# An antibody Fv against an invasion associated locus B family protein

The starting design was an antibody Fv set against an invasion associated locus B family protein from Hyphomicrobiales, possibly one domain of it. Its heavy chain made the main contacts, with CDR-H3 lying along a target strand and neighbouring helix.

Target sequence: MILAISKTSVNQDVAINLVLPHGLRIPNGVSYQVDTGAVETAAIVSSGPNGAITSIPVSPDFLAGLKSGTTLSVKVQTTSGTELSIPVSLAGFTAAIDRMSAIR

Starting design: VH: EVQLVESGGGLVQPGGSLRLSCAASGFTFPLYEIHWVRQAPGKGLEWVASILPLEGSTSYADSVKGRFTISADTSKNTAYLQMNSLRAEDTAVYYCARKANFVTLDDLDPLGGFDYWGQGTLVTVSS VL: DIQMTQSPSSLSASVGDRVTITCRASQSISSYLAWYQQKPGKAPKLLIYSASRLQSGVPSRFSGSRSGTDFTLTISSLQPEDFATYYCQQDLSLPFTFGQGTKVEIK

Structure prediction before any mutation:
């Protein structure tokens, strides 16, 4: 799984894009949680030959949690009914967000 | 292996239309900007249009605004350039190319430039 | 629009020569500058991005530098496969714009 950070071209908002493996139940989307915080959900917005993508808008509260947190836990369901739980280290997140913010 | 393959070029009369395709493989297509860049015979490079397939956001050079439309189909990893009201000055080889618009936690360099290009497809607009 | 003025338009050189190509932006573009190599009948190939960063798989004889709005591509020791046309390109803002090209020919 890849965590990519981008800005939208229209309003310069920051988004997190999760590139997920194949074989997921697309309608179930994903659930995500920073450390032991609130569990949130997001839809899978694209699926194709290279996997599935979930785009998560980064609100001010979510941003603060990501900067101070240690782990982003991502849970998805496979088409076989198995739950995948994928921990993502947030080491380097603040540096990445600062770098993206400095780009045009 | 990253690949971009253009198709749909040909000979067309002024005022005519043509649709170019850019078939992509070997990368996460929706996250990359797809650009069309053209080169008239014996001339330099001119940027034409771009799309970010994940957002659907598009941009056009002034010389093609209102005549060309870029689009993408993420289920097919393919971008398209619909060219209407073609003029002789649109005669060129049309390349598609990709550009990253993101950073990752392990790579803070946003990857400048067009790192992969297709082979190009020739569009000739002539009476 | 940001204009890119590239010089020279052509040059002749021998294998082993140091070759320098310059590009000037009409306004500040920070380091958002790329260099491409193009051989006849082929697509451009990225050599340098972000003014000075070498693309993967590109030989170390290629280098790029920036001084204000002036950018330089240097080939430290020209090889037979380096005879081509070279373009600079700004990628700070749309429309992305290219220099007119520099043809490097065999002397």
């Amino acid at each position: 799984m890849i965590l990519a950070i981008s800005k939208t071209s229209v309003n310069q908002d920051v988004a997190i894009n999760l590139v997920l493996p194949h074989g997921l139940r697309i309608p179930n989307g994903v659930s995500y949680q920073v450390d032991t915080g609130a569990v949130e959900t997001a839809a899978i917005v694209s699926s194709g030959p290279n996997g599935a993508i979930t785009s998560i808008p980064v609100s001010p509260d979510f941003l603060a949690g990501l900067k101070s947190g240690t782990t982003l836990s991502v849970k998805v369901q496979t088409t076989s009914g198995t739950e995948l739980s994928i921990p993502v280290s947030l080491a380097g997140f603040t540096a990445a967000i600062d770098r993206m913010s400095a780009i045009r | 292996e990253v690949q971009l393959v253009e198709s749909g070029g040909g000979l067309v009369q002024p005022g005519g239309s043509l649709r170019l395709s850019c078939a992509a493989s070997g990368f996460t297509f929706p996250l990359y900007e797809i650009h069309w860049v053209r080169q008239a015979p014996g001339k330099g490079l001119e940027w034409v249009a771009s799309i970010l397939p994940l957002e659907g956001s598009t941009s056009y050079a002034d010389s093609v605004k209102g005549r060309f439309t870029i689009s993408a189909d993420t289920s097919k990893n393919t971008a398209y350039l619909q060219m209407n009201s073609l003029r002789a000055e649109d005669t060129a080889v049309y390349y598609c190319a990709r550009k990253a618009n993101f950073v990752t936690l392990d790579d803070l360099d946003p990857l400048g430039g067009f790192d992969y290009w297709g082979q190009g497809t020739l569009v000739t607009v002539s009476s | 629009d940001i204009q890119m003025t590239q010089s020279p338009s052509s040059l002749s050189a021998s294998v082993g020569d140091r070759v320098t190509i310059t590009c000037r932006a009409s306004q500040s573009i920070s380091s958002y500058l790329a260099w491409y190599q193009q051989k006849p009948g082929k697509a451009p190939k990225l050599l340098i991005y972000s003014a000075s960063r070498l693309q993967s798989g590109v030989p170390s004889r290629f280098s790029g530098s920036r001084s204000g709005t002036d950018f330089t591509l240097t080939i430290s020791s020209l090889q037979p496969e380096d005879f081509a046309t070279y373009y600079c390109q700004q990628d700070l803002s749309l429309p992305f714009t290219f220099g007119q090209g520099t043809k490097v020919e065999i002397k």

Numbering is sequential along each chain. In CDR-H3, Val103 paired backbones with target Ile5 and rested against helix residues Ala96 and Met100, flanked by Leu105 and Leu108. CDR-H1 and CDR-H2 covered target Ile53, and CDR-H2 also hydrogen-bonded to the target's Ser9 loop.

Nothing was measured in a laboratory: structures were computed, and effects were judged from the predicted interfaces. Each mutant was compared with the reference, the best design up to that point.

## Lysine in place of heavy-chain Phe27

This CDR-H1 substitution left predicted binding about the same and was not kept. A backbone hydrogen bond to target Asn50 gave way to packing against Val19 and Asn50, while framework Asn77 lost its own bond to Asn50. Gains and losses may have cancelled.

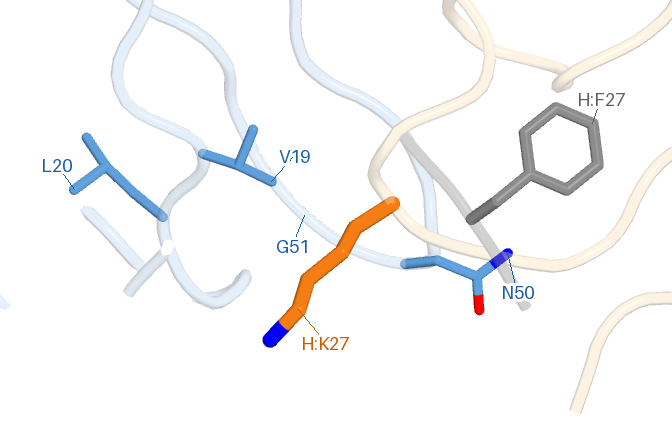
Lysine in place of heavy-chain Phe27 near target Val19 and Asn50, with the old side chain gray, the new one orange and target residues blue. Each close-up shows one of several predicted models, with close polar atoms joined by dashes; a bond that most other predictions lack is treated as absent in the text.

## Proline in place of heavy-chain Lys99

The mutant was predicted to bind far worse and was discarded. Lys99 had no steady target contact, yet proline left the complex without a reliable pose. Proline restricts the backbone and lacks an amide hydrogen, so it may have distorted the base of CDR-H3.

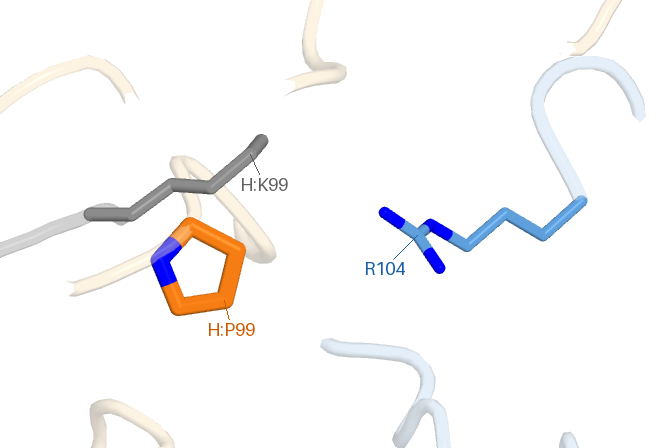
Proline in place of heavy-chain Lys99, with target Arg104.

## Glutamate and valine in place of heavy-chain Leu52 and Leu54, leucine in place of light-chain Tyr32

Predicted binding was stronger, and this mutant became the reference. In CDR-H2, Glu52 reached target Thr8, where leucine had made no steady contact, and position 54 shifted from target Ile53 to Val45. Heavy-chain Glu33 took over hydrogen bonding to target Ser9 from Glu55. Light-chain position 32 remained peripheral. A better fit around the polar Ser9 loop was plausible, but no substitution could be credited alone.

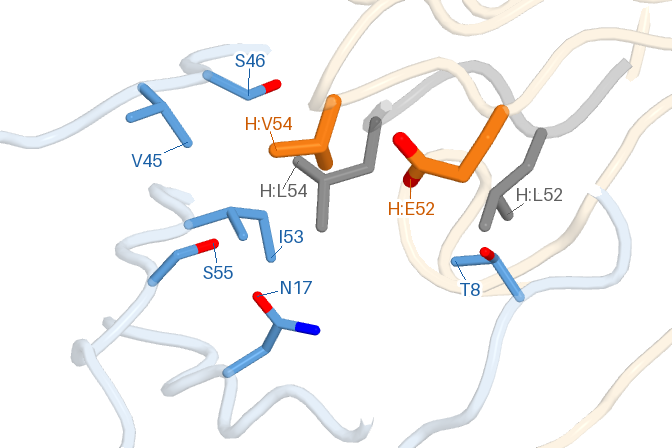
Glutamate and valine in place of heavy-chain Leu52 and Leu54, with target Thr8, Val45 and Ile53.

## Lysine in place of heavy-chain Ala100

This CDR-H3 substitution was expected to enhance affinity and was carried forward. Neither side chain touched the target steadily, and although heavy-chain Val54 now lay against target Ile53, the contacts did not clearly explain the gain.

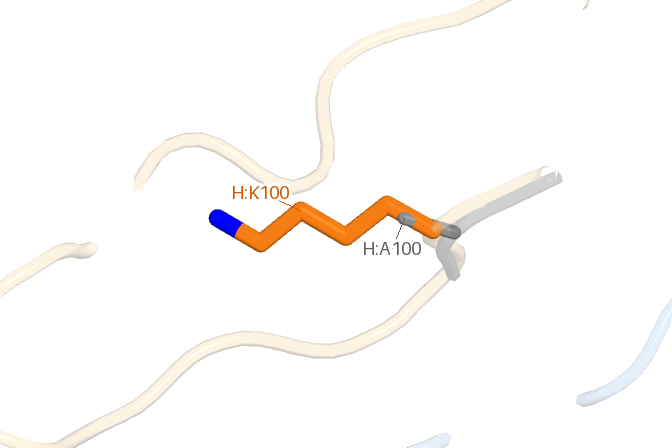
Lysine in place of heavy-chain Ala100, with no target residue close enough to draw.

## Glutamine in place of heavy-chain Glu55

The prediction came out about level, so the reference stood. This CDR-H2 position exchanged a hydrogen bond to target Asn11 for one to Ser55, suggesting that its negative charge was dispensable.

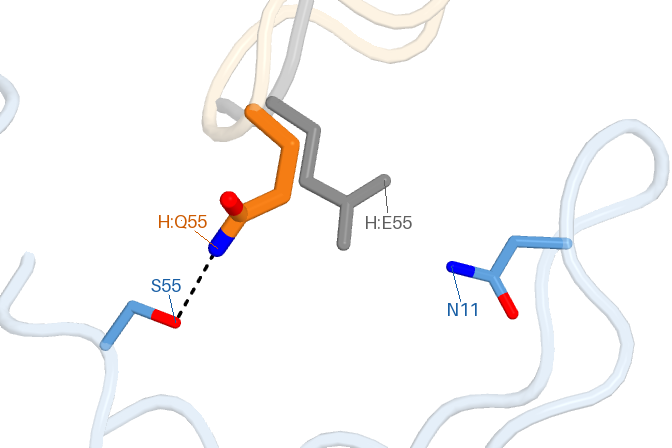
Glutamine in place of heavy-chain Glu55, with target Asn11 and Ser55.

## Isoleucine, leucine and proline in place of heavy-chain Thr28, Val54 and Leu108

Together these were expected to hurt binding and were dropped. Position 28 moved from target Val19 to Asn50, Leu54 added target Asn17, and position 108 moved from target Ala96 to Arg99. Heavy-chain Leu105 left target Leu3 and Leu90, and Asn101 lost its bond to target Ser9, perhaps reflecting a poorer seat for CDR-H3.

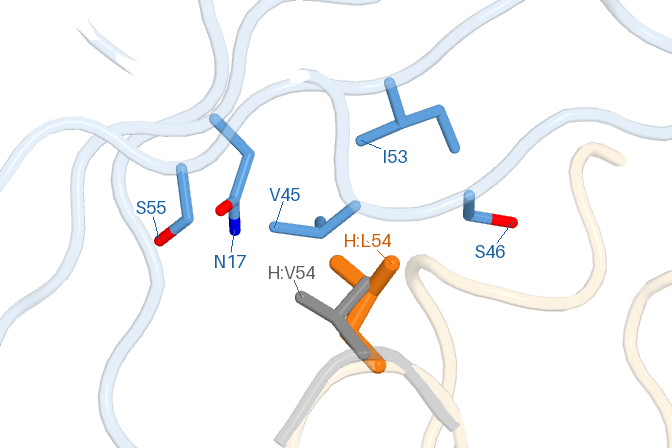
Leucine in place of heavy-chain Val54, with target Asn17 and Ile53.

## Tyrosine, glutamine and leucine in place of heavy-chain Phe29, Asn101 and Phe102

The mutant fell far behind in the prediction and was set aside. Asn101 had bonded to the target's Lys7 backbone and to Ser9, Phe102 had covered target Ser6, and Phe29 had only brushed target Asn50. No dependable pose emerged afterwards, so the cause could not be located.

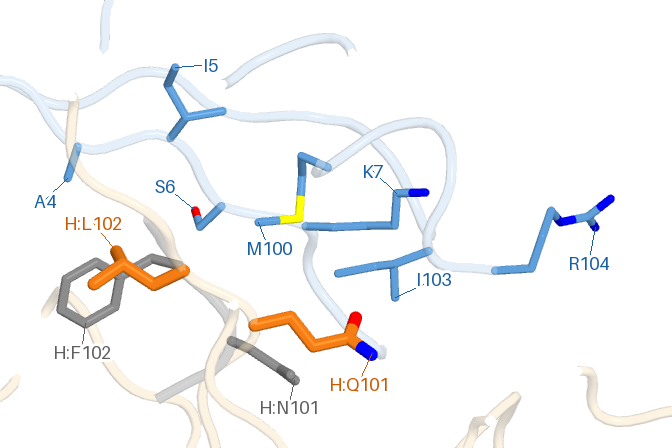
Glutamine and leucine in place of heavy-chain Asn101 and Phe102, with target Ser6 and Lys7.

## Isoleucine and leucine in place of heavy-chain Thr58 and Lys99, leucine in place of light-chain Phe96

Predicted binding was weaker, and the reference remained. Both heavy-chain positions stayed marginal, but the smaller light-chain residue lost phenylalanine's contact with target Ser9. Heavy-chain Asn101 also lost its bond to Ser9, so looser support for that loop may have contributed.

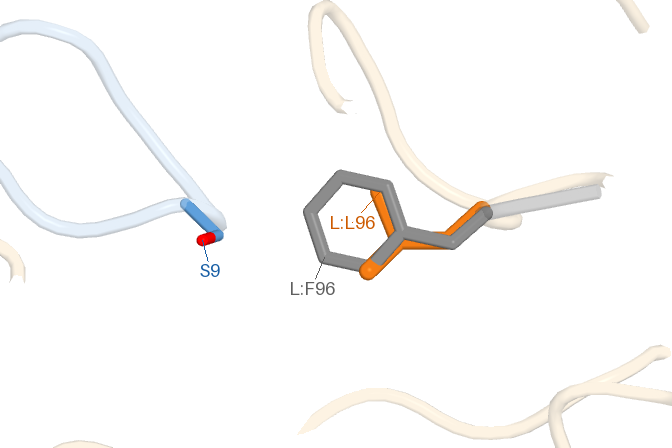
Leucine in place of light-chain Phe96, with target Ser9.

## Alanine in place of heavy-chain Val103

This single substitution was expected to reduce affinity greatly and was not kept. The backbone bond to target Ile5 survived, but packing against Ala96 and Met100 vanished. Alanine's methyl group was probably too small to fill the hydrophobic space between strand and helix.

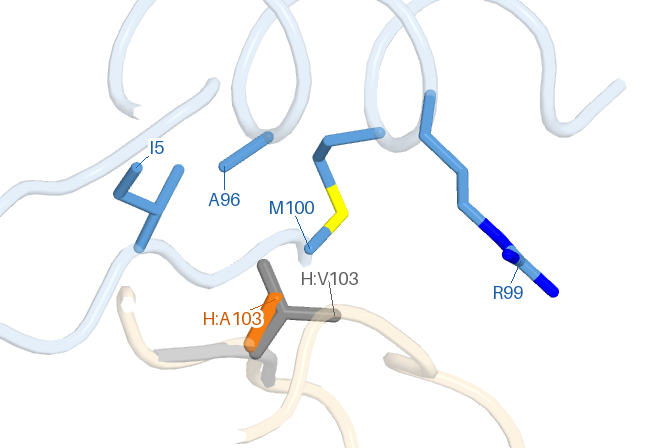
Alanine in place of heavy-chain Val103, with target Ile5, Ala96 and Met100.

## Valine in place of heavy-chain Thr58

Predicted binding was essentially unchanged, as was the reference. Both residues only grazed target Val10, so threonine's hydroxyl apparently contributed little.

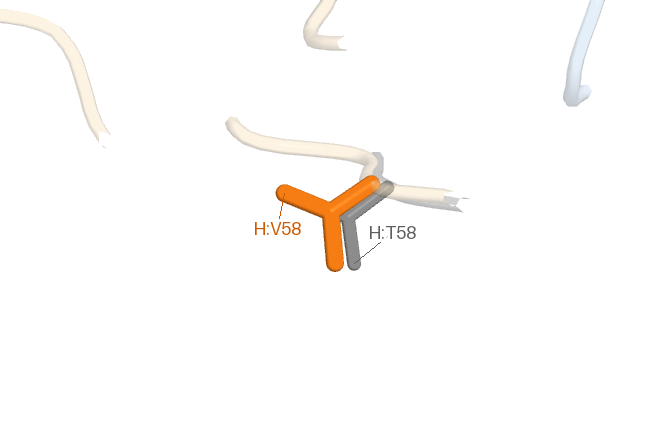
Valine in place of heavy-chain Thr58, with no target residue close enough to draw.

## Arginine in place of heavy-chain Thr58

This mutant was predicted to bind about as well as the reference and did not replace it. Even a long, charged side chain scarcely reached target Val10, consistent with a tolerant position at the rim.

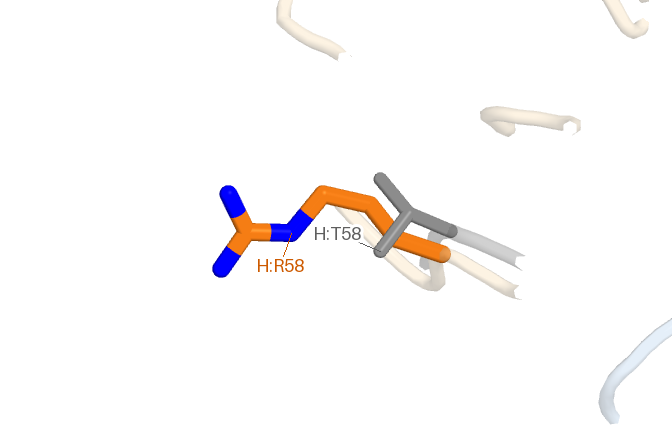
Arginine in place of heavy-chain Thr58, with no target residue close enough to draw.

## Asparagine, leucine and proline in place of heavy-chain Pro30, Val103 and Leu108

Predicted binding was much weaker, and all three were dropped. Asn30 added a hydrogen bond to target Ser46, and Leu103 kept valine's contacts while adding packing on target Ile5. However, Pro108 traded packing on target Ala96 for a backbone bond to Arg99, and Asn101 lost its bond to target Ser9. The added contacts may have come at the cost of a strained CDR-H3.

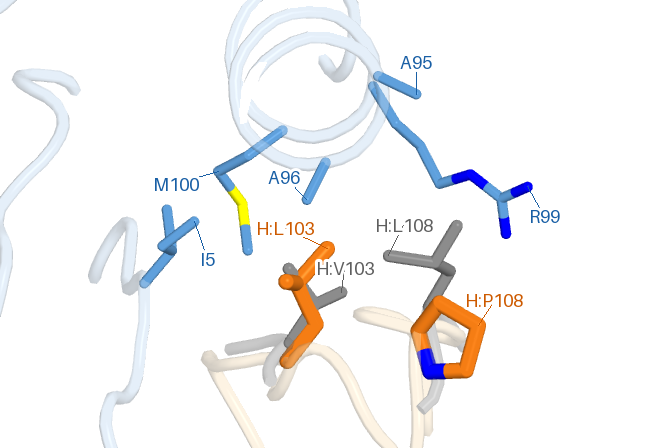
Leucine and proline in place of heavy-chain Val103 and Leu108, with target Ile5, Ala96, Arg99 and Met100.

## Threonine, serine and aspartate in place of heavy-chain Ser50, Thr58 and Asn101

The mutant came out ahead in the prediction and became the reference. Positions 50 and 58 stayed on the fringe near target Val10. Asp101 kept asparagine's bonds to target Lys7 and Ser9 and added a salt bridge to target Arg104, although that arginine now also lay near the like charge of heavy-chain Lys99. The bridge was a plausible source of the gain, but aspartate was not tested alone.

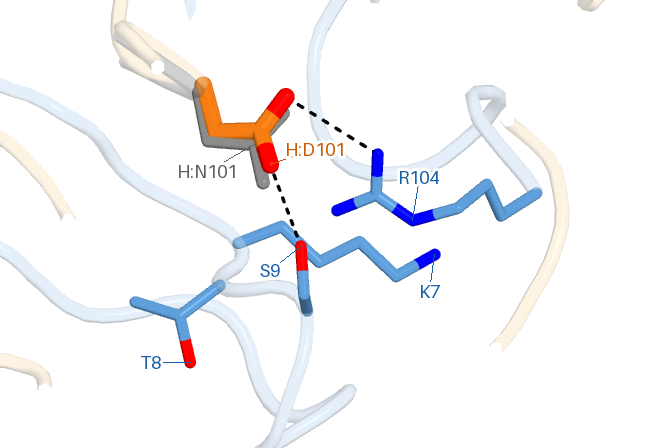
Aspartate in place of heavy-chain Asn101, with target Lys7, Ser9 and Arg104.

## Tryptophan and phenylalanine in place of heavy-chain Val103 and Leu108, tyrosine in place of light-chain Leu94

These substitutions were expected to hurt binding badly and were discarded. Trp103 left target Ala96 for Arg99 and Ile103 while keeping Met100, and Phe108 added target Arg99. Light-chain Tyr94 and heavy-chain Glu33 both loosened their packing on the target's Ser9 loop. The rings may have been too bulky for a close fit.

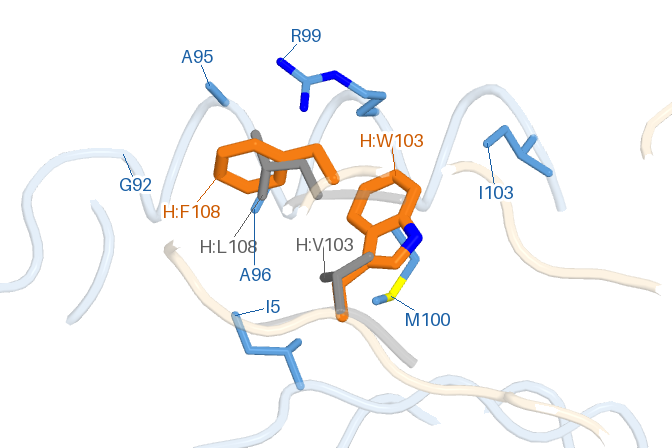
Tryptophan and phenylalanine in place of heavy-chain Val103 and Leu108, with target Ala96, Arg99, Met100 and Ile103.

## Leucine and threonine in place of heavy-chain Phe27 and Asp101, methionine in place of light-chain Phe96

The mutant was predicted to bind worse, so the reference held. Position 27 lost its bond to target Asn50, and light-chain Met96 only skimmed target Ser9. Neutral Thr101 kept the backbone bond to target Lys7 but engaged neither Ser9 nor Arg104. Any of these losses could have mattered.

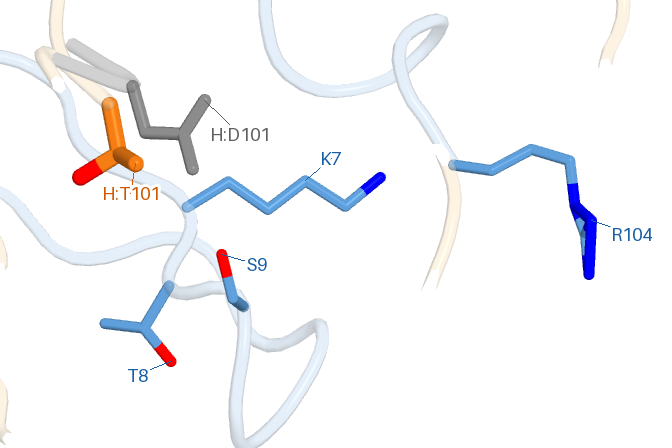
Threonine in place of heavy-chain Asp101, with target Lys7, Ser9 and Arg104.

## Threonine, isoleucine and tyrosine in place of heavy-chain Asp101, Phe102 and Thr104

Predicted binding was far weaker, and this CDR-H3 mutant was dropped. Thr101 again lacked the bonds to target Ser9 and Arg104. Ile102 and Tyr104 kept the old contacts with target Ser6 and Ile2 and each reached Ala4, which evidently did not compensate.

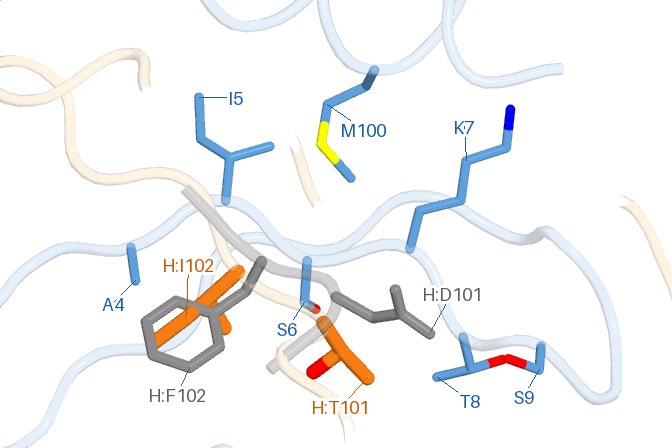
Threonine and isoleucine in place of heavy-chain Asp101 and Phe102, with target Ala4, Ser6, Lys7 and Ser9.

## Tyrosine, glutamine and phenylalanine in place of heavy-chain Leu31, Glu55 and Pro110

This combination was expected to reduce affinity sharply and was not kept. Tyr31 added a hydrogen bond to the target's Ile2 backbone, and Phe110 shifted from target Arg99 towards Ile103 and Arg104. Asp101 lost its bonds to target Ser9 and Arg104, possibly displaced by the new rings. Gln55 was peripheral and had been neutral alone in an earlier background.

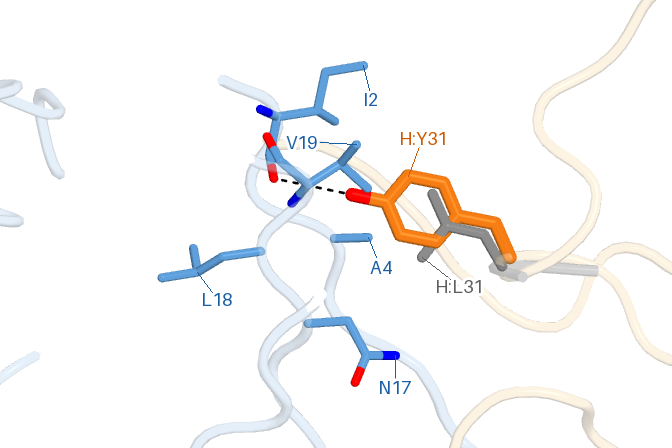
Tyrosine in place of heavy-chain Leu31, with target Ile2, Ala4 and Val19.

## Aspartate in place of heavy-chain Leu108

The mutant came out behind in the prediction, leaving the reference in place. Aspartate gave up leucine's packing on target Ala96 and formed no salt bridge with nearby Arg99, while Asp101 lost its bonds to target Ser9 and Arg104. This helix face seemed to suit leucine better than a short, charged side chain.

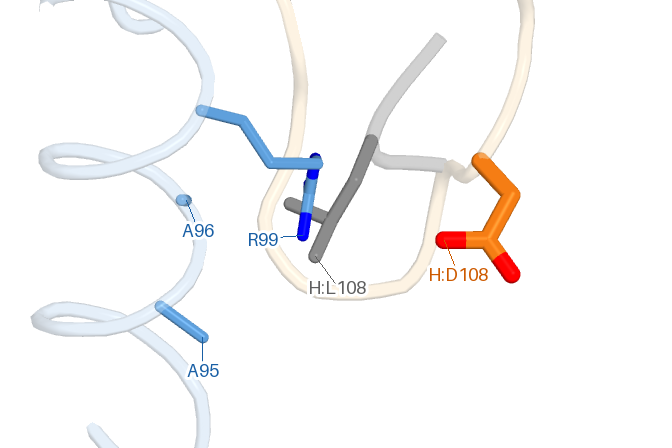
Aspartate in place of heavy-chain Leu108, with target Ala95, Ala96 and Arg99.

## The final design and what the target favors

The best design carried heavy-chain Thr50, Glu52, Val54, Ser58, Lys100 and Asp101, with light-chain Leu32. It was predicted to bind far better than the start, through a confidently modelled interface.

Final design: VH: EVQLVESGGGLVQPGGSLRLSCAASGFTFPLYEIHWVRQAPGKGLEWVATIEPVEGSSSYADSVKGRFTISADTSKNTAYLQMNSLRAEDTAVYYCARKKDFVTLDDLDPLGGFDYWGQGTLVTVSS VL: DIQMTQSPSSLSASVGDRVTITCRASQSISSLLAWYQQKPGKAPKLLIYSASRLQSGVPSRFSGSRSGTDFTLTISSLQPEDFATYYCQQDLSLPFTFGQGTKVEIK

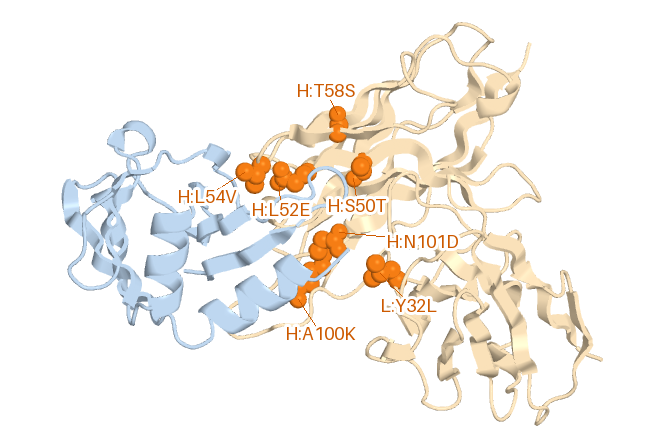
The final complex, with the target pale blue, the binder pale orange and side chains that differ from the start as orange spheres.

The predictions favored a CDR-H3 that paired backbones with target Ile5 and Lys7 and offered aliphatic side chains to the adjoining surface: heavy-chain Val103 against Ala96 and Met100, Leu105 against Leu3, Leu90 and Phe93, and Leu108 against Ala96. They also favored a short acidic residue at heavy-chain 101, linking target Ser9 and Arg104, though that evidence came from combined substitutions. Heavy-chain Glu33 and Glu52, with light-chain Leu94 and Phe96, enclosed the target's Ser9 loop. Heavy-chain Lys100 helped for unclear reasons, while positions 27, 55 and 58 tolerated the single substitutions tried.

The clearest things to avoid, according to the predictions, were heavy-chain proline at 99, alanine at 103 and aspartate at 108. Mutants with proline at 108, or new aromatic rings against the target helix, also fell behind, though always alongside other substitutions.